The target is a DUF5133 domain-containing protein from Streptomyces.

Target sequence: MLMPHPEVLRRLLAEYEAAAVDEPAGATGEPGPRTRDLAYTLCVSTGTRDVRRALEAARRQLADALEPAPVPGGAHAGVAD

Starting antibody Fv, numbered sequentially along each chain: VH: QVQLQESGPGLVKPSETLSLTCTVSGFSITLSIWHWVRQAPGKGLEWLGVILPNGFSQYNTPFTSRLTISVDTSKNQFSLKLSSVTAADTAVYYCARDTSGEFEHWGQGTLVTVSS VL: EIVLTQSPDFQSVTPKEKVTITCRASQSVSKYLHWYQQKPDQSPKLLIKHASESVSGIPSRFSGSGSGTDFTLTINSLEAEDAATYYCQQSQGLPSTFGQGTKLEIK

Structure prediction before any mutation:
Amino acid sequence: MLMPHPEVLRRLLAEYEAAAVDEPAGATGEPGPRTRDLAYTLCVSTGTRDVRRALEAARRQLADALEPAPVPGGAHAGVAD
Amino acid sequence: QVQLQESGPGLVKPSETLSLTCTVSGFSITLSIWHWVRQAPGKGLEWLGVILPNGFSQYNTPFTSRLTISVDTSKNQFSLKLSSVTAADTAVYYCARDTSGEFEHWGQGTLVTVSS
Amino acid sequence: EIVLTQSPDFQSVTPKEKVTITCRASQSVSKYLHWYQQKPDQSPKLLIKHASESVSGIPSRFSGSGSGTDFTLTINSLEAEDAATYYCQQSQGLPSTFGQGTKLEIK
Repeated sequence: MLMPHPEVLRRLLAEYEAAAVDEPAGATGEPGPRTRDLAYTLCVSTGTRDVRRALEAARRQLADALEPAPVPGGAHAGVAD
Repeated sequence: QVQLQESGPGLVKPSETLSLTCTVSGFSITLSIWHWVRQAPGKGLEWLGVILPNGFSQYNTPFTSRLTISVDTSKNQFSLKLSSVTAADTAVYYCARDTSGEFEHWGQGTLVTVSS
Repeated sequence: EIVLTQSPDFQSVTPKEKVTITCRASQSVSKYLHWYQQKPDQSPKLLIKHASESVSGIPSRFSGSGSGTDFTLTINSLEAEDAATYYCQQSQGLPSTFGQGTKLEIK
């Protein structure tokens, strides 16, 4: 059985935040590997181009209980921002 | 420590449905993006489709009418069904984890032969 | 669909020499180009991600370069174990696509 989208998004957000705490940013601010992987999954799952926008979209969706139309692949920046 | 393993029948009759399951261990299926890729004997790699944590899927154009990819979060598995198979669908089928667009983790592959 | 064209299709190479394999995309894929090695009866193995990023556990003789439409995989000081087929893959757009492969043999 598929998980409801809000629960999947809540778990992704929680895991991203945990990874960001556990993995210090590099010398130039780049995220660690788990943080980067989760940021990518968040971006694709929210149809956004960077993790800041993905976090905003995820939090908004959890507050509203609405499902976005995800856009996998494409010109996503991932962790660059 | 992330491991993927394909399972399913190795022989399928023409016109029937090919059905495979990828079992994921060491990582939650809800935290990543998952793909199916196949390789006909002696040929290159062919991307079949993708499924996102929310259940959204998209298929390579030649397969849009025959292919279904689905998830079972309770079993930590995702699956492939390809209907109306012919000998051209004989291939090694791989499942893969998409980490940042690249496929870092692959199953070992399973050969499916379409034959009477 | 973004077509990836590899060159050469096949190359026979002497150990310890430098090998280059190219991948050309039919439209820009930015840095979202990845390289795989596949030996007979094995799954593909990721060598290089995002055009030039190293992958843990991959020998340093493998390197990648390029962006946009033109990409190169380089193997410095080829070893016998590097005999394999090499593929590029783009993740800029769906469908994700692979190059046709480059088979590398050791003389």

All structures and binding outcomes here are computed predictions, not measurements.

## Design 1: VH Pro53

Changing VH Pro53 to Gly compromises predicted affinity relative to the starting Fv, our first reference. This CDR-H2 proline rests against target Thr41, and with glycine the complex cannot be placed reliably. Losing the ring probably costs both packing and loop rigidity.

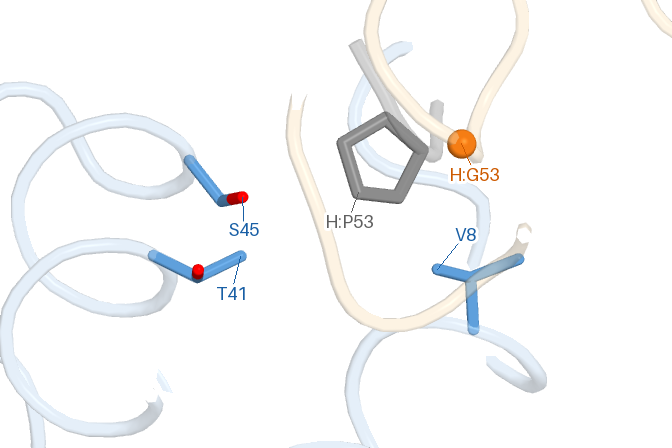
VH Pro53 to Gly, with the old side chain gray, the new residue orange, and target Val8, Thr41 and Ser45 blue. The close-ups each come from a single predicted structure, whose polar contacts are dashed; the text counts only contacts that most of the models share.

## Design 2: VH Gly101 and VL Tyr32

The variant combining VH Gly101 to Met and VL Tyr32 to Leu is expected to lose affinity. The Gly101 backbone hydrogen-bonds to target Tyr40, while Tyr32 only grazes target His76 and Ala77. No dependable pose emerges. Methionine may crowd Tyr40, but the two changes cannot be separated.

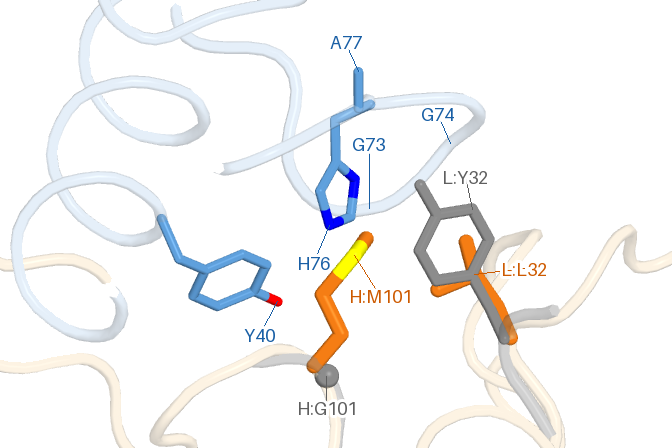
VH Gly101 to Met and VL Tyr32 to Leu, overlaid on the reference pose near target Tyr40, His76 and Ala77.

## Design 3: VH Phe27

Following VH Phe27 to Gln, the target is predicted to be bound less well than by the reference. Phe27 has no persistent target contact and the variant's placement is uncertain, so contacts offer no explanation. The ring may support CDR-H1 from within.

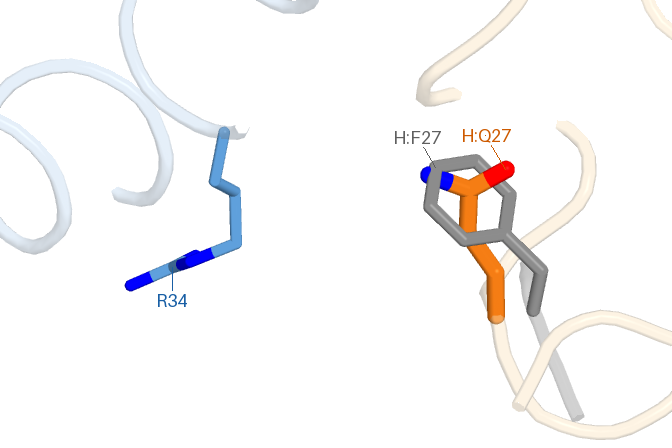
VH Phe27 to Gln, with target Arg34.

## Design 4: VH Ser57 and VL Tyr32

Grafting VH Ser57 to Ala and VL Tyr32 to Asp onto the reference improves its modelled grip, and both are carried forward. Position 57 makes no consistent contact before or after, and Asp32 gives up the tyrosine's faint touch on target His76 and Ala77. The pose shifts, taking VH Thr30 and Thr73 off target Met3, and VH Val71 off target Leu2. These contacts do not explain the gain, and neither change can be credited alone.

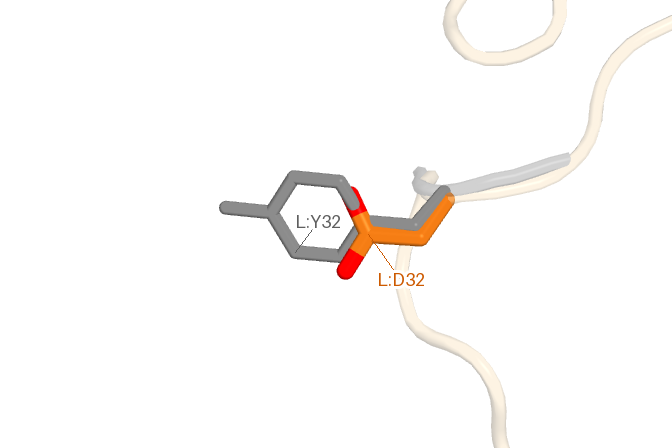
VL Tyr32 to Asp, with the previous binder overlaid on the new pose.

## Design 5: VH Leu31

Computed affinity after VH Leu31 to Ser is sharply reduced. This CDR-H1 leucine lies against target Arg11, Leu12 and Glu15, where the leucine and the aliphatic stems of the charged residues offer a greasy helical surface. Serine, probably too small and polar to cover it, gives no convincing complex.

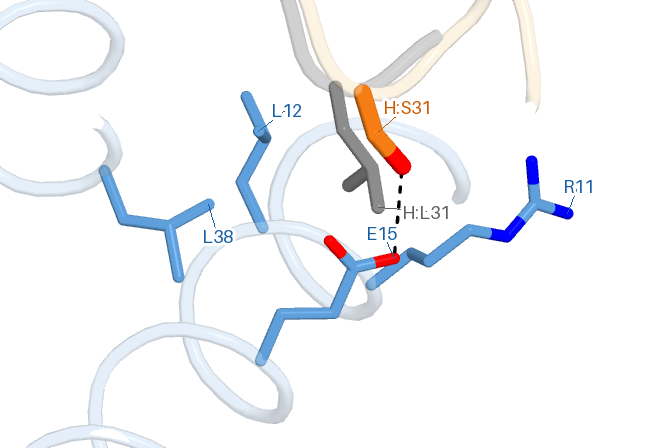
VH Leu31 to Ser, with target Arg11, Leu12, Glu15 and Leu38.

## Design 6: VH Leu31

Changing VH Leu31 to His severely compromises predicted affinity. The packing against target Arg11, Leu12 and Glu15 gives way to an unresolved pose. Histidine has the bulk that serine lacks, which suggests this patch also needs leucine's shape or hydrophobicity.

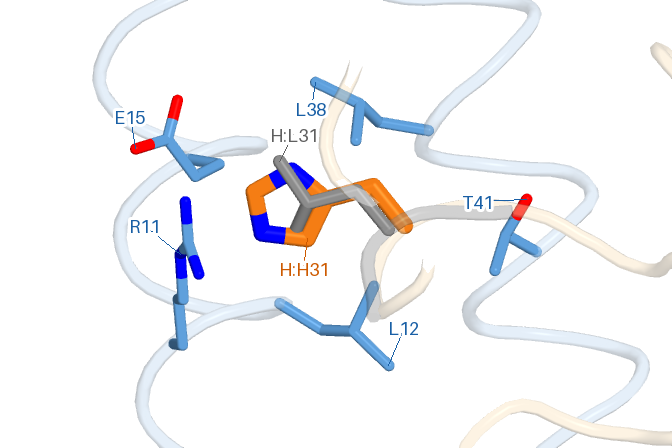
VH Leu31 to His, overlaid on the reference pose near target Arg11, Leu12, Glu15, Leu38 and Thr41.

## Design 7: VH Thr99

The VH Thr99 to Val variant is expected to lose affinity. Thr99 only brushes target Asp37 and Tyr40, yet the similarly sized valine leaves the docking uncertain. The hydroxyl may help organize CDR-H3, though these faint contacts cannot establish that.

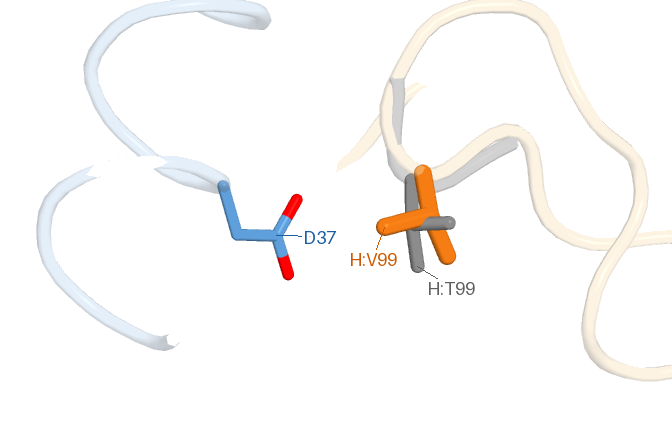
VH Thr99 to Val, with target Asp37.

## Design 8: VL Ser91

Following VL Ser91 to Asp, modelled binding is weaker than the reference's. This CDR-L3 serine makes only glancing contact with target Gly78, and the variant has no reliable placement. Contacts say little here; a carboxylate may be hard to accommodate near the VH–VL junction.

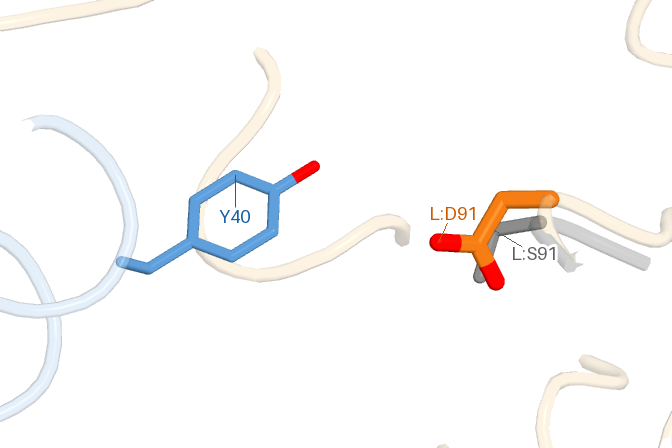
VL Ser91 to Asp, with target Tyr40.

## Design 9: VH Ser100

Grafting VH Ser100 to Asp onto the reference loosens its predicted grip. Serine just reaches target Arg36 and Tyr40. Aspartate could in principle pair with the arginine, but no clear pose results, perhaps because neighbouring target Asp37 repels it.

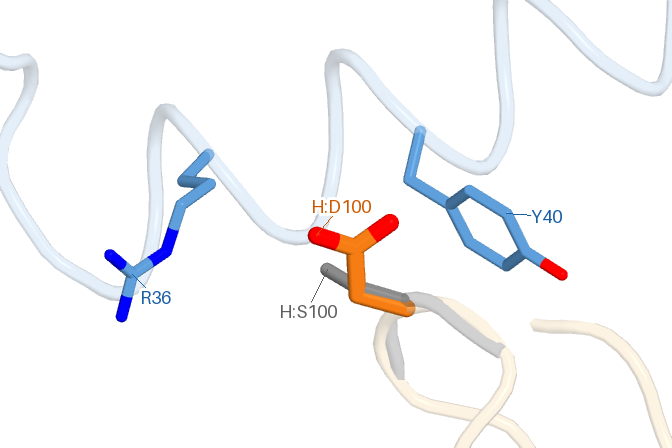
VH Ser100 to Asp, with target Arg36 and Tyr40.

## Design 10: VH Thr30 and Ser32

After VH Thr30 to Ser and VH Ser32 to His, computed affinity is reduced. In the reference, Thr30 hydrogen-bonds to target Arg11, and Ser32 skims target Asp37 and Thr41. The variant docks unconvincingly. The missing methyl, the bulky imidazole or both could be responsible.

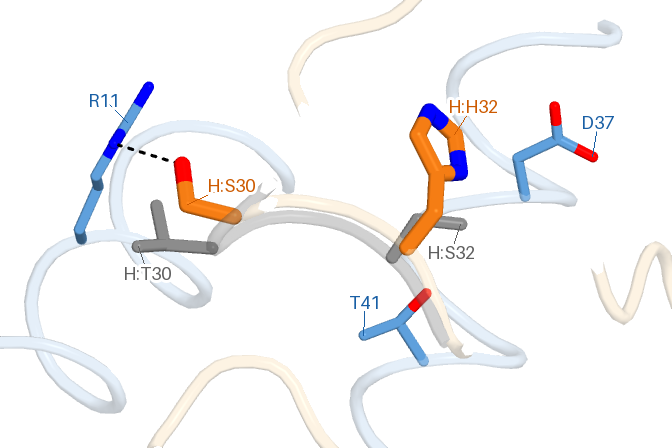
VH Thr30 to Ser and VH Ser32 to His, with target Arg11, Asp37 and Thr41.

## Design 11: VH Ser100

Changing VH Ser100 to Gln greatly improves predicted affinity, and this becomes the reference. Where serine hardly reached, glutamine packs against target Arg36 and Tyr40 and hydrogen-bonds to Asp37. Its length and neutral amide plausibly suit this helix, since it can donate a hydrogen bond where the shorter aspartate brings a like charge.

The pose also shifts. VH Thr30 regains target Met3, the VH Leu31 backbone bonds to target Thr41, and VH Asp72 bonds to the backbone of target Met1, so some of the benefit may arise across the interface.

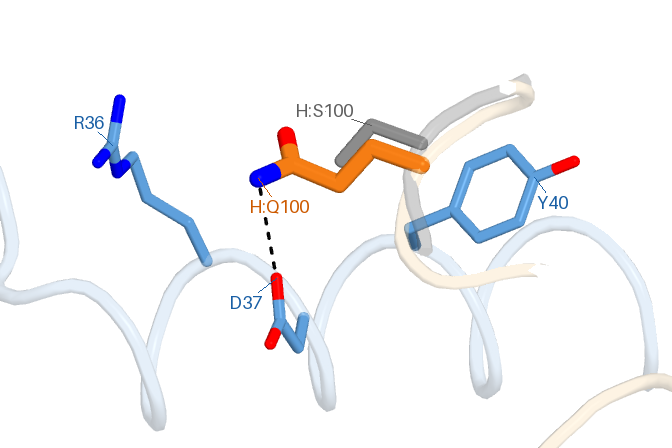
VH Ser100 to Gln, with target Arg36, Asp37 and Tyr40.

## Design 12: VH Ile33

The VH Ile33 to Leu variant is expected to lose a great deal of affinity. Both isomers pack against target Thr41 and Val44, but VH Leu31 now loses its contact with target Arg11. Moving the side-chain branch may disturb how CDR-H1 sits, although the visible difference is small for so large a drop.

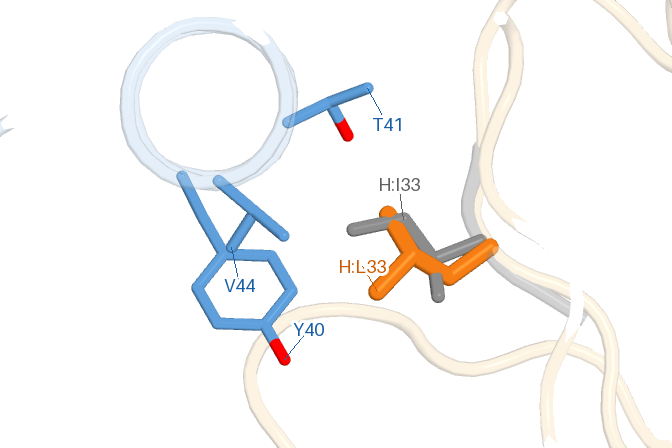
VH Ile33 to Leu, with target Tyr40, Thr41 and Val44.

## Design 13: VH Leu52

Following VH Leu52 to Phe, the target is predicted to be bound far less well than by the reference. Leucine makes a hydrophobic contact with target Val44, whereas phenylalanine yields no trustworthy pose. The rigid ring is probably too large for the space.

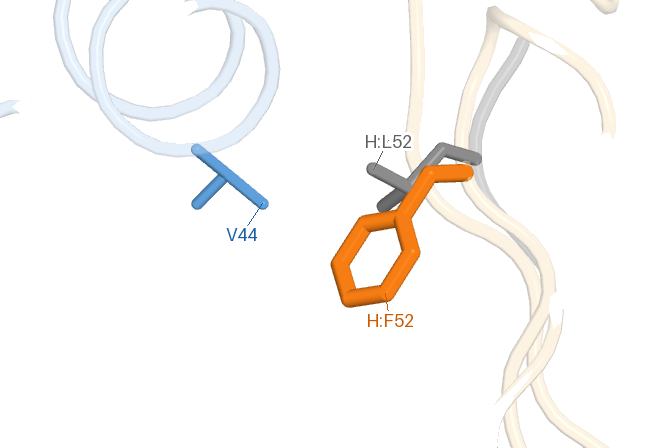
VH Leu52 to Phe, overlaid on the reference pose near target Val44.

## Design 14: VH Asp98

Grafting VH Asp98 to Ile onto the reference greatly loosens its modelled grip. Aspartate both packs against target Tyr40 and hydrogen-bonds to it. An isoleucine side chain cannot make that bond, which may be why the variant finds no settled position.

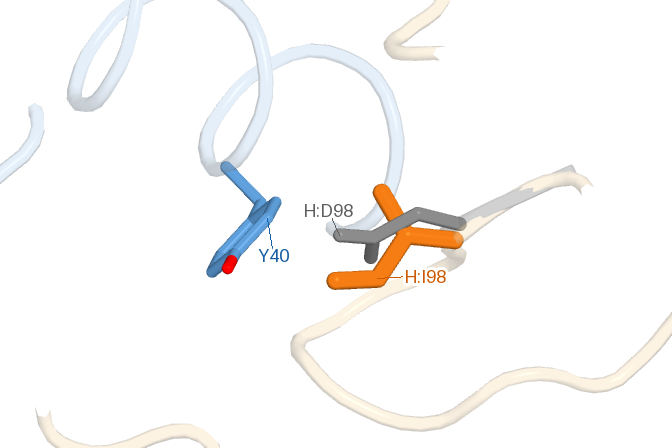
VH Asp98 to Ile, with target Tyr40.

## Design 15: VH Asn54 and Asp98

After VH Asn54 to Pro and VH Asp98 to Pro, computed affinity is sharply reduced. Asn54 packs and hydrogen-bonds with target His5, as Asp98 does with target Tyr40, and the variant has no credible pose. Prolines remove both polar side chains and may distort the loops, but the cost of each is unknown.

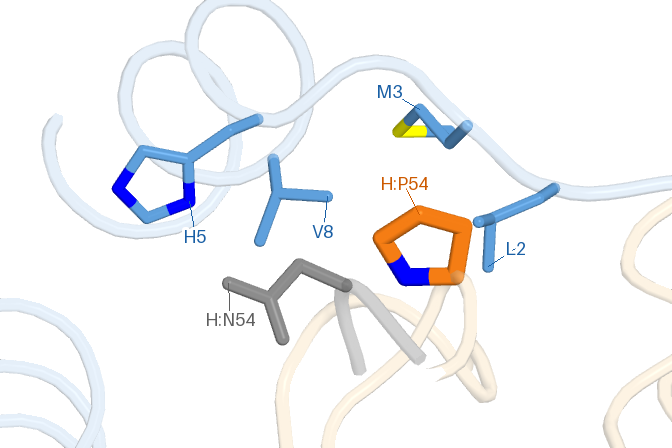
VH Asn54 to Pro, overlaid on the reference pose near target Leu2, Met3, His5 and Val8.

## Design 16: VH Gln100

Changing VH Gln100 to Phe severely compromises predicted affinity. Glutamine's contacts with target Arg36, Asp37 and Tyr40 give way to an ill-defined complex. A phenyl ring could offer packing but no hydrogen bond to Asp37, so bulk alone seems insufficient.

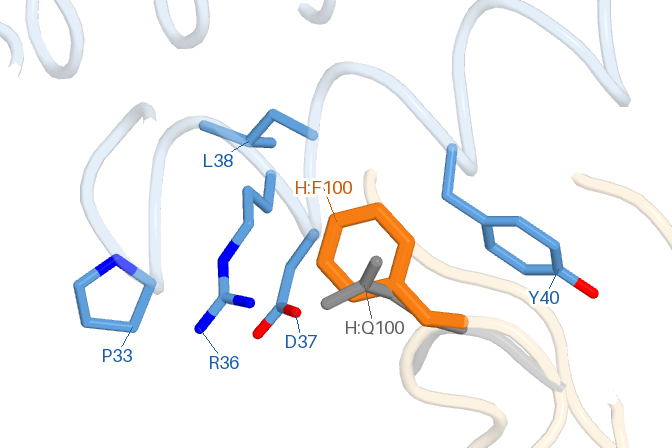
VH Gln100 to Phe, overlaid on the reference pose near target Arg36, Asp37 and Tyr40.

## Design 17: VH Glu104

The VH Glu104 to Gln variant is expected to gain affinity, and the change is kept. Glutamate puts a negative charge near target Asp37, while glutamine makes no lasting target contact. Relief of repulsion is the likely explanation.

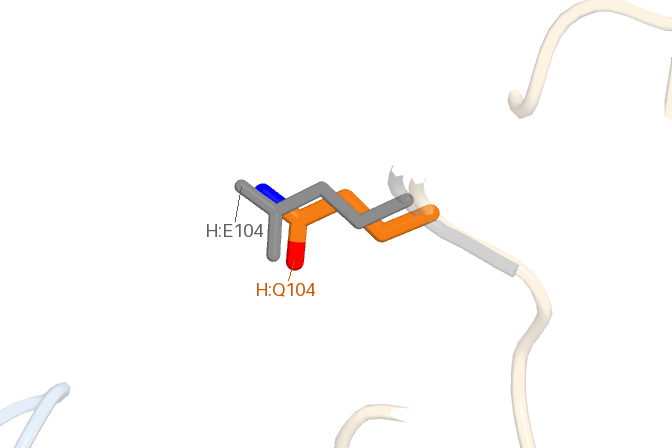
VH Glu104 to Gln in close-up.

## The final design and what the target wants

Design 17 is the best overall, carrying VH Ser57 to Ala, Ser100 to Gln and Glu104 to Gln, plus VL Tyr32 to Asp. It is predicted to bind far better than the starting Fv, with moderate confidence in its interface.

Final sequence: VH: QVQLQESGPGLVKPSETLSLTCTVSGFSITLSIWHWVRQAPGKGLEWLGVILPNGFAQYNTPFTSRLTISVDTSKNQFSLKLSSVTAADTAVYYCARDTQGEFQHWGQGTLVTVSS VL: EIVLTQSPDFQSVTPKEKVTITCRASQSVSKDLHWYQQKPDQSPKLLIKHASESVSGIPSRFSGSGSGTDFTLTINSLEAEDAATYYCQQSQGLPSTFGQGTKLEIK

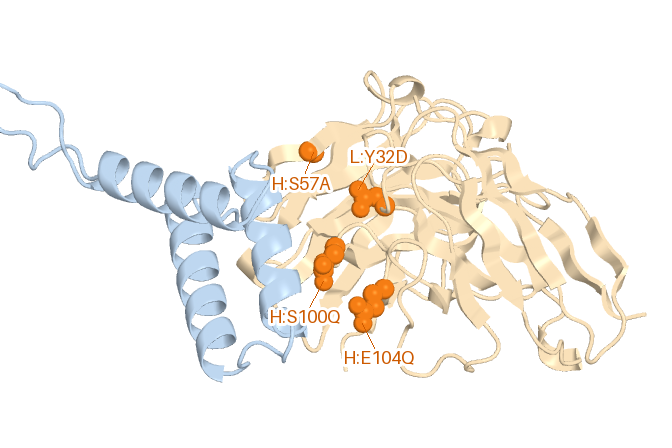
The final complex, with the target pale blue, the binder pale orange and side chains that differ from the start as orange spheres.

The predictions favor an interface carried by VH. Against target Arg36, Asp37 and Tyr40, they favor a polar CDR-H3: Arg97 forms a salt bridge with Asp37, the long, neutral Gln100 hydrogen-bonds to it, and Asp98 and the Gly101 backbone bond to Tyr40.

Alongside, they favor closely fitted aliphatic side chains: VH Leu31 on target Arg11, Leu12, Glu15 and Leu38, VH Ile33 on target Thr41 and Val44, and VH Leu52 on Val44. Hydrogen bonds complete the site, from VH Ser28 and Thr30 to target Arg11, VH Asn54 to target His5, and VH Asp72 and Thr73 to the backbone of target Met1.

In VH, the predictions argue against acids at 100 or 104, polar replacements at 31, phenylalanine at 52 or 100, nonpolar replacements at 98 or 99, and even leucine at 33. They also favor keeping VH Phe27, VH Pro53 and VL Ser91, which may matter mainly for the shape of the loops.